Design review of a minibinder against the zinc-dependent sulfurtransferase SufU

Target sequence, SufU: MDELYREQILEHYKRPHNWGEMEAPDLEAEDHNPLCGDQLKVMLRVSDDGTIEDVRFAGHGCAISQAAASLSSDEVKGMKVDDLLRLDRAFVLDLLGIDISATRMKCALLTLKVLKSAGLGHTADWESETPASEAEARP

Starting binder, 80 residues: GRYKSPDELFDAMVEIYRAFVRNEGEELEAVRDRMRRMLDEYIAELDPNSEADRMAAMEARNQFELLVDLMEDYVREANQ

A model of the two together, with the target as the first chain:
């Protein structure tokens, strides 16, 4: 249903899932959209086999970025951290389910960016010497 | 004031949004202008020296912008 996606966005904005701080996360990443001032942080609890057991998002900014984070948080539980690197824009855009304008695209995709950054940090953190990517480095 | 929190204002604006999507006789610009007046009246009652009220104002503005975005998506979809 075409209206179902818009109502879902409203619900996830009003009552965001998995929102708040996580004490001592195994992985975290934070990024921002300088055009609109959005800031988003993801924090992950990861089991010994690399499975995401828990996820928290925190931040502020436009409602599209918050709704995208809330929708994504339900989906990434149970994934392997390494599989975050395989996510593409369709993951986030299909969850939102509406056409995202060019002006909102960076807001919508901020969630994908921080999830991929956290996934890269997993590789870098246990190797200990080199950041996973300069493009994904925390500010 | 008329609304005690951003949540109360949001619920009221969401009902206006739902009426708009049901095509109950209003144009996008008119609905947006009505919601903007509701937002401005709410913010006008807030204390700018209160951090809690500054956060409430920010939340209310983000809520208004979301509803405008969703109404615009509806109009684009309806034209297809």
């Amino acid at each position: 249903m075409d209206e179902l996606y818009r109502e879902q966005i409203l619900e996830h904005y009003k009552r965001p899932h998995n929102w708040g701080e996580m004490e001592a996360p195994d992985l975290e990443a934070e990024d921002h959209n300088p055009l609109c001032g959005d800031q988003l942080k993801v924090m992950l609890r990861v089991s010994d086999d690399g499975t995401i057991e828990d996820v928290r998002f925190a931040g502020h900014g436009c409602a599209i970025s918050q709704a995208a984070a809330s929708l994504s948080s339900d989906e990434v539980k149970g994934m392997k951290v390494d599989d975050l690197l395989r996510l593409d824009r369709a993951f986030v855009l299909d969850l939102l389910g509406i056409d995202i304008s060019a002006t909102r695209m960076k807001c919508a995709l901020l969630t994908l960016k921080v999830l991929k950054s956290a996934g890269l940090g997993h590789t870098a953190d246990w190797e200990s010497e080199t950041p996973a990517s300069e493009a994904e480095a925390r500010p | 004031g008329r609304y005690k929190s951003p949540d109360e204002l949001f619920d009221a604006m969401v009902e206006i949004y739902r009426a708009f999507v049901r095509n109950e006789g209003e144009e996008l610009e008119a609905v947006r202008d009505r919601m903007r007046r509701m937002l401005d009246e709410y913010i006008a009652e807030l204390d700018p020296n209160s951090e809690a009220d500054r956060m409430a104002a920010m939340e209310a503005r983000n809520q208004f912008e979301l509803l405008v975005d969703l109404m615009e998506d509806y109009v684009r979809e309806a034209n297809q």

The site centred on a SufU helix bearing hydrophobic Ile9, Leu10 and Tyr13 among charged Asp2, Glu3, Arg6, Glu7 and Lys14. Target residues His60 to Ile64, Ile98, Asp99 and Arg104 bordered it. The binder faced this surface with its first and third helices.

All structures and outcomes here were computed, and none was checked by experiment. Each variant was built on and compared with the template, meaning the best design up to that point.

Under Gln63Arg, predicted affinity for the target went down. The glutamine, on binder helix 3, lay against target Tyr13. Arginine kept that contact and added a hydrogen bond to the tyrosine, so the contacts did not explain the decline. The substitution was dropped.

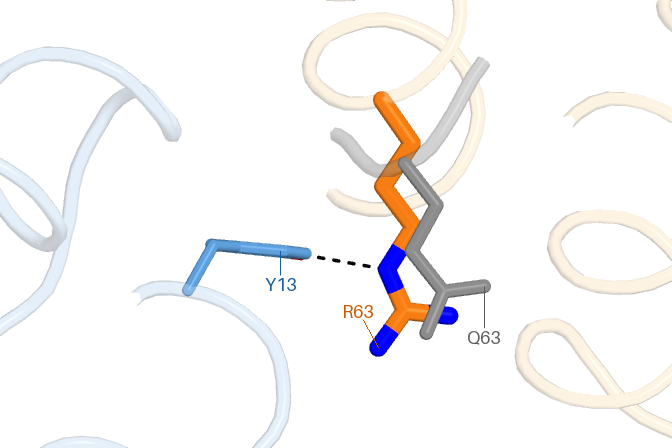
Gln63Arg beside target Tyr13, with the old side chain in gray, the new one in orange and target residues in blue. The close-ups each come from a single predicted structure, whose polar contacts are dashed; a bond that most other predictions lack is treated as absent in the text.

According to the structural model, Leu70Lys greatly decreased binding. This helix 3 leucine had rested on target Arg6 and Leu10. With lysine the binder adopted a different pose, in which the new side chain hydrogen-bonded to target Ser117 and touched Leu120. The original site probably could not accommodate a charge between a leucine and an arginine. Leu70 stayed.

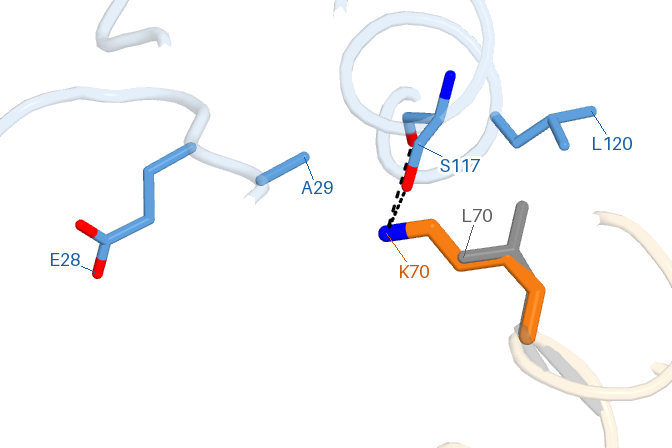
Leu70Lys with target Glu28, Ala29, Ser117 and Leu120, the old binder superimposed on the variant's pose.

The Glu59Arg variant was predicted to bind better and became the template. Both side chains only grazed target Tyr13 from helix 3. Elsewhere, binder Asn62 gained packing against target Gly61, while binder Phe10 lost contact with target Leu10. These shifts offered no clear explanation, although a positive charge may suit a target that is acidic overall.

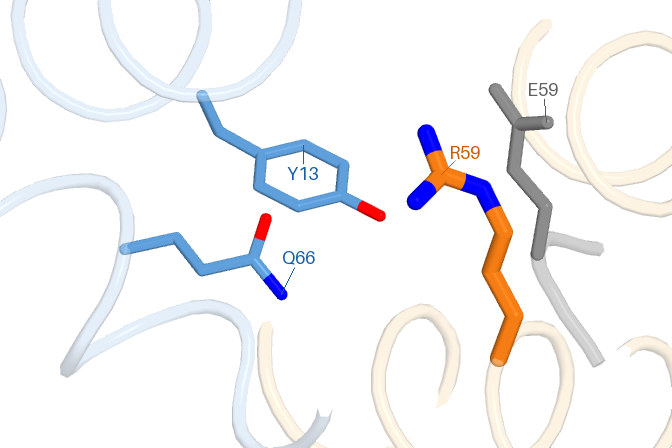
Glu59Arg with target Tyr13 and Gln66.

Carrying Asn23Ala/Asp73Asn, the binder was expected to bind more readily, and both substitutions were kept. Loop position 23 had no lasting contact with the target in either form. On helix 3, Asp73 had formed a salt bridge with target Arg6 but sat near the target's acidic Asp2 and Asp99. Asparagine hydrogen-bonded to Arg6 instead, keeping the contact with target Ile98 and the bond to the Asp99 backbone. Relief of repulsion is a plausible cause, but neither substitution was tried alone.

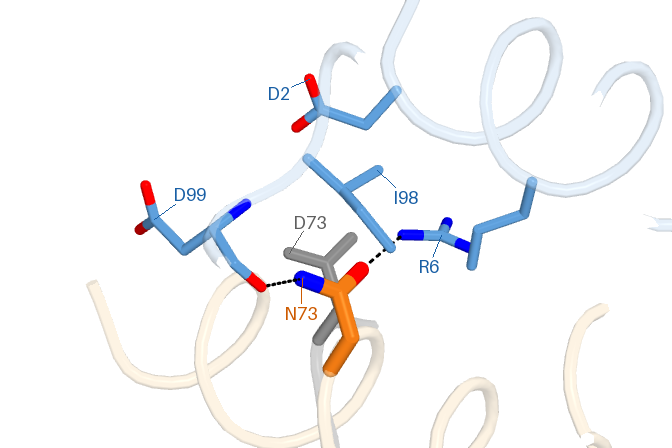
Asp73Asn among target Asp2, Arg6, Ile98 and Asp99.

After Gln63Gly, modelled affinity was higher, and glycine joined the template. The glutamine had by then both touched and hydrogen-bonded to target Tyr13. In its absence, the tyrosine bonded to the binder backbone at positions 63 and 59. Binder Met58 also reached target His60, and binder Leu66 reached target Ile9. Removing the side chain probably let helix 3 settle closer, which would also fit the poorer result with bulky arginine.

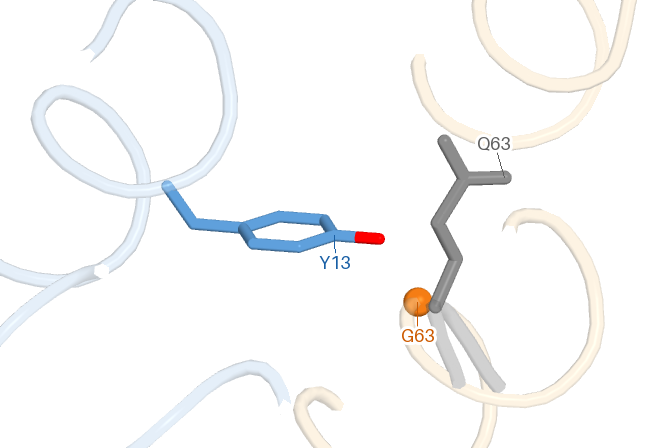
Gln63Gly beside target Tyr13.

Under Leu66Tyr, computed affinity fell sharply. Leu66, midway along helix 3, filled a hydrophobic hollow lined by target Ile9, Leu10, Tyr13, Ala63 and Ile64. Tyrosine kept most of these partners but lost Tyr13. Binder Leu67 also left target Leu10, while binder Asn62 picked up target Cys62. The larger ring probably fitted the hollow poorly, and leucine was retained.

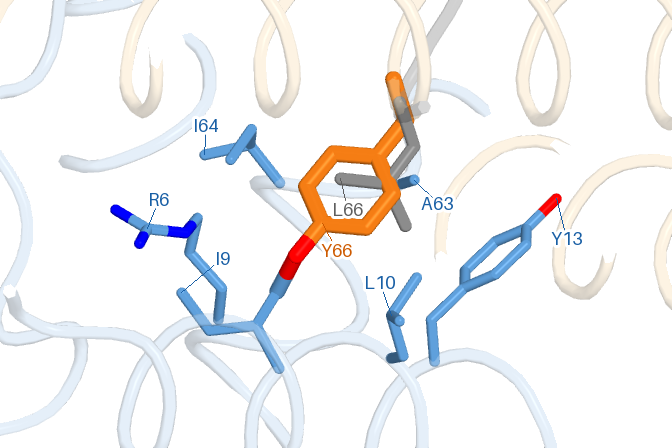
Leu66Tyr among target Arg6, Ile9, Leu10, Tyr13, Ala63 and Ile64.

In the model, Asp11Arg decreased binding and was not kept. The aspartate, on helix 1, formed a salt bridge with target Lys14, whereas arginine merely lay against it. Binder Phe10 lost its contact with that lysine, as did binder Leu67 with target Leu10. Loss of the charge pair was the likely cost.

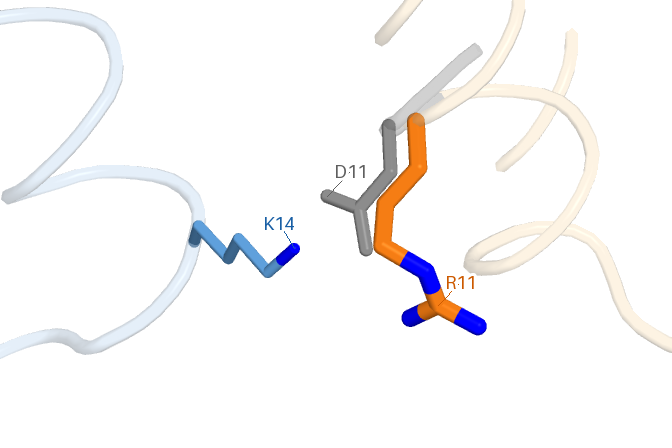
Asp11Arg beside target Lys14.

The Phe10Tyr variant was predicted to bind about as well as the template, which stayed unchanged. Either ring on helix 1 lay against target Leu10, Tyr13 and Lys14, and tyrosine added a hydrogen bond to the Leu10 backbone. Binder Arg59 gained packing with target Tyr13, and binder Leu70 with target Ile9. The new bond may only have repaid the cost of taking a hydroxyl out of water.

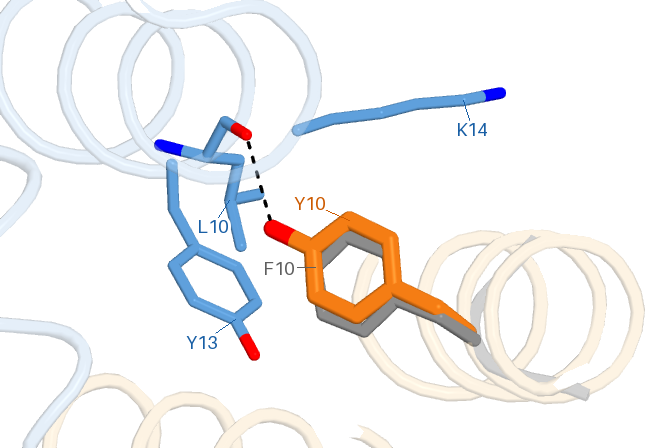
Phe10Tyr with target Leu10, Tyr13 and Lys14.

With Leu66Val/Leu70Ala, the binder was expected to bind far less readily. Valine reached only target Leu10 and Ala63, giving up Ile9, Tyr13 and Ile64. Alanine lost target Leu10 and scarcely reached Arg6. Binder Asn62 gained contact with target Tyr13, but the hydrophobic centre was probably left underfilled. The share due to each substitution could not be separated, and both leucines stayed.

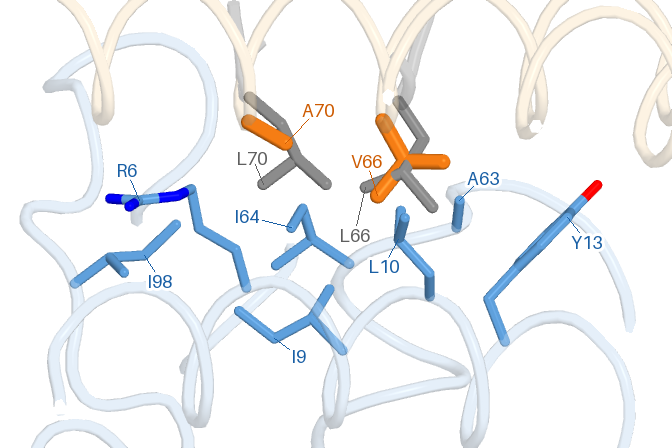
Leu66Val/Leu70Ala with target Arg6, Ile9, Leu10, Tyr13, Ala63, Ile64 and Ile98.

After Leu70Phe, predicted affinity was lower. The ring kept leucine's contacts with target Arg6 and Leu10 and extended to Ile9 and Ile98. However, binder Leu66 and Leu67 both lost target Leu10, suggesting that the extra bulk gained its contacts at the expense of its neighbours. The template kept leucine.

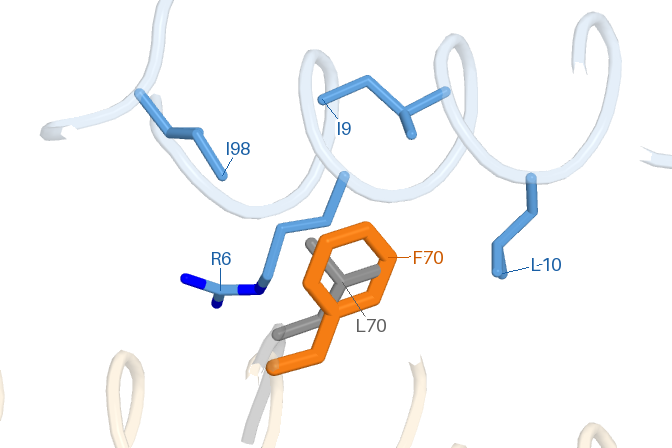
Leu70Phe among target Arg6, Ile9, Leu10 and Ile98.

Under Tyr17Leu/Leu66Asp, computed affinity dropped steeply, and the pair was discarded. The variant could not be placed reliably on the target, so its contacts were unknown. In the template, Tyr17 on helix 1 hydrogen-bonded to target Glu3 and Arg6 and leaned on Leu10. A leucine side chain cannot make those bonds, and aspartate at 66 would bring a charge into the hydrophobic hollow. Either or both could have been responsible.

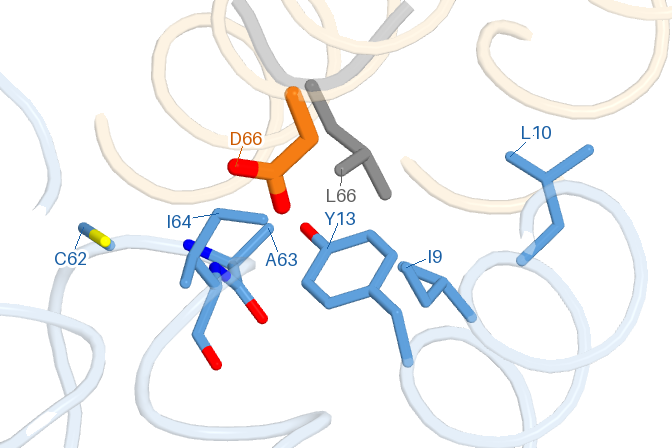
Leu66Asp, overlaid on the template's pose, with target Ile9, Leu10, Tyr13, Cys62, Ala63 and Ile64.

According to the model, Val21Glu/Glu77Asp greatly decreased binding, and neither was kept. Val21, on helix 1, had only brushed target Glu3, whereas glutamate put a like charge near both Glu3 and Glu7. On helix 3, the shorter Asp77 lost its packing against target Asp2 while remaining near that acid's charge. Binder Tyr17 also lost its bond to target Arg6, and binder Leu67 its contact with target Leu10. Added repulsion seemed likely, though neither substitution was isolated.

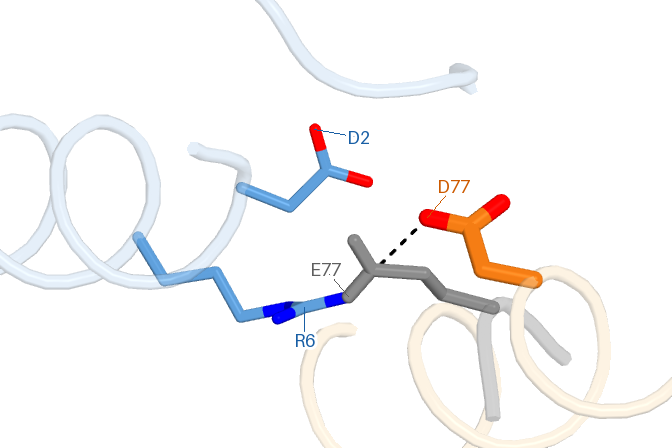
Glu77Asp with target Asp2 and Arg6.

The Asp69Lys variant was predicted to bind worse and was set aside. The helix 3 aspartate lay against target Arg104 and formed a salt bridge with it. Lysine found a hydrogen bond to target Ser101, but this apparently did not make up for turning attraction to Arg104 into repulsion.

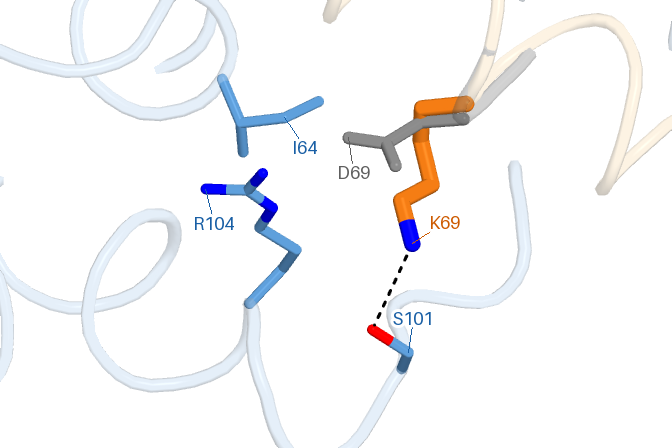
Asp69Lys with target Ile64, Ser101 and Arg104.

Bearing Arg59Met/Leu66Glu, the binder was expected to bind much less readily, and the template stood. No dependable binding arrangement emerged. Arg59 had bonded to target Tyr13 through its backbone, which methionine could in principle also do, while glutamate at 66 would have to bury a charge where leucine had sat. That made position 66 the likelier cause, without excluding a contribution from 59.

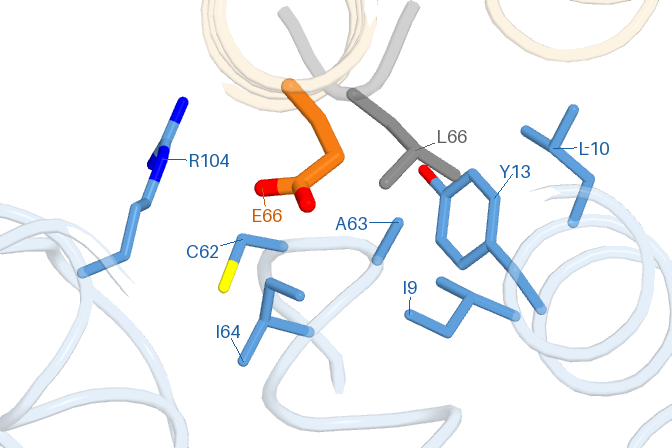
Leu66Glu with target Ile9, Leu10, Tyr13, Cys62, Ala63, Ile64 and Arg104.

After Val14Ala/Tyr74Ile, modelled affinity was about the same, and the pair was not adopted. Val14, on helix 1, had only skimmed target Leu10, and alanine made no persistent contact. On helix 3, isoleucine lay against target Arg6 as tyrosine had. Binder Val21 gained packing with target Glu3, and binder Arg59 with target Tyr13. Both substituted positions appeared tolerant, unless opposing effects cancelled.

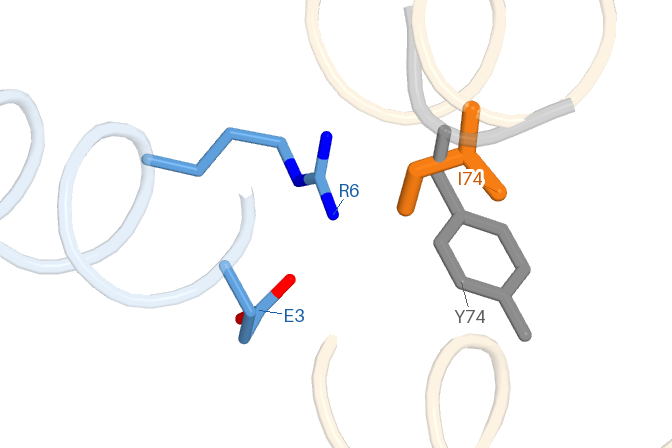
Tyr74Ile with target Glu3 and Arg6.

Under Tyr74Phe, predicted affinity held roughly steady. Both rings rested on target Arg6, suggesting that the hydroxyl contributed little. The template kept tyrosine.

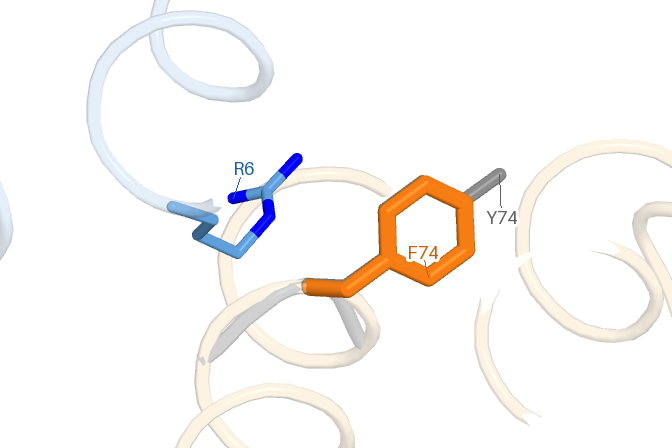
Tyr74Phe beside target Arg6.

The best design overall carried Asn23Ala/Glu59Arg/Gln63Gly/Asp73Asn. It was predicted to bind far better than the starting binder, and its interface was modelled with confidence.

Final sequence: GRYKSPDELFDAMVEIYRAFVRAEGEELEAVRDRMRRMLDEYIAELDPNSEADRMAAMRARNGFELLVDLMENYVREANQ

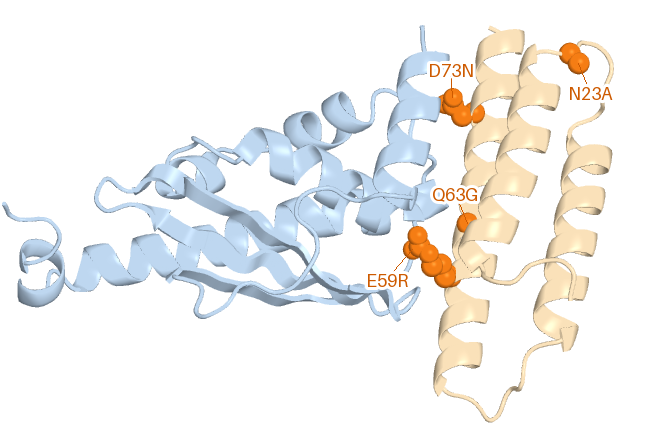
The whole final complex, with SufU in pale blue, the binder in pale orange and side chains that differ from the start as orange spheres.

Against SufU, the predictions favored a hydrophobic centre of closely matched size, with binder Leu66 in the hollow formed by target Ile9, Leu10, Tyr13, Ala63 and Ile64, and binder Leu70 over target Arg6 and Leu10. Every variant with a larger, smaller or charged residue at either position fared worse, though several carried a second substitution. Beside target Tyr13, the predictions preferred glycine at binder position 63 and arginine over glutamate at 59. Either phenylalanine or tyrosine served at binder positions 10 and 74.

Around that centre, the predictions favored acids at binder positions 11 and 69, facing target Lys14 and Arg104, and disfavored reversing either charge. The best design also kept binder Tyr17 bonded to target Glu3 and Arg6, and binder Arg18 paired with target Glu7, although neither was varied alone. On the weaker evidence of paired substitutions, they favored neutral residues at binder positions 21 and 73, keeping additional acids away from target Asp2, Glu3, Glu7 and Asp99.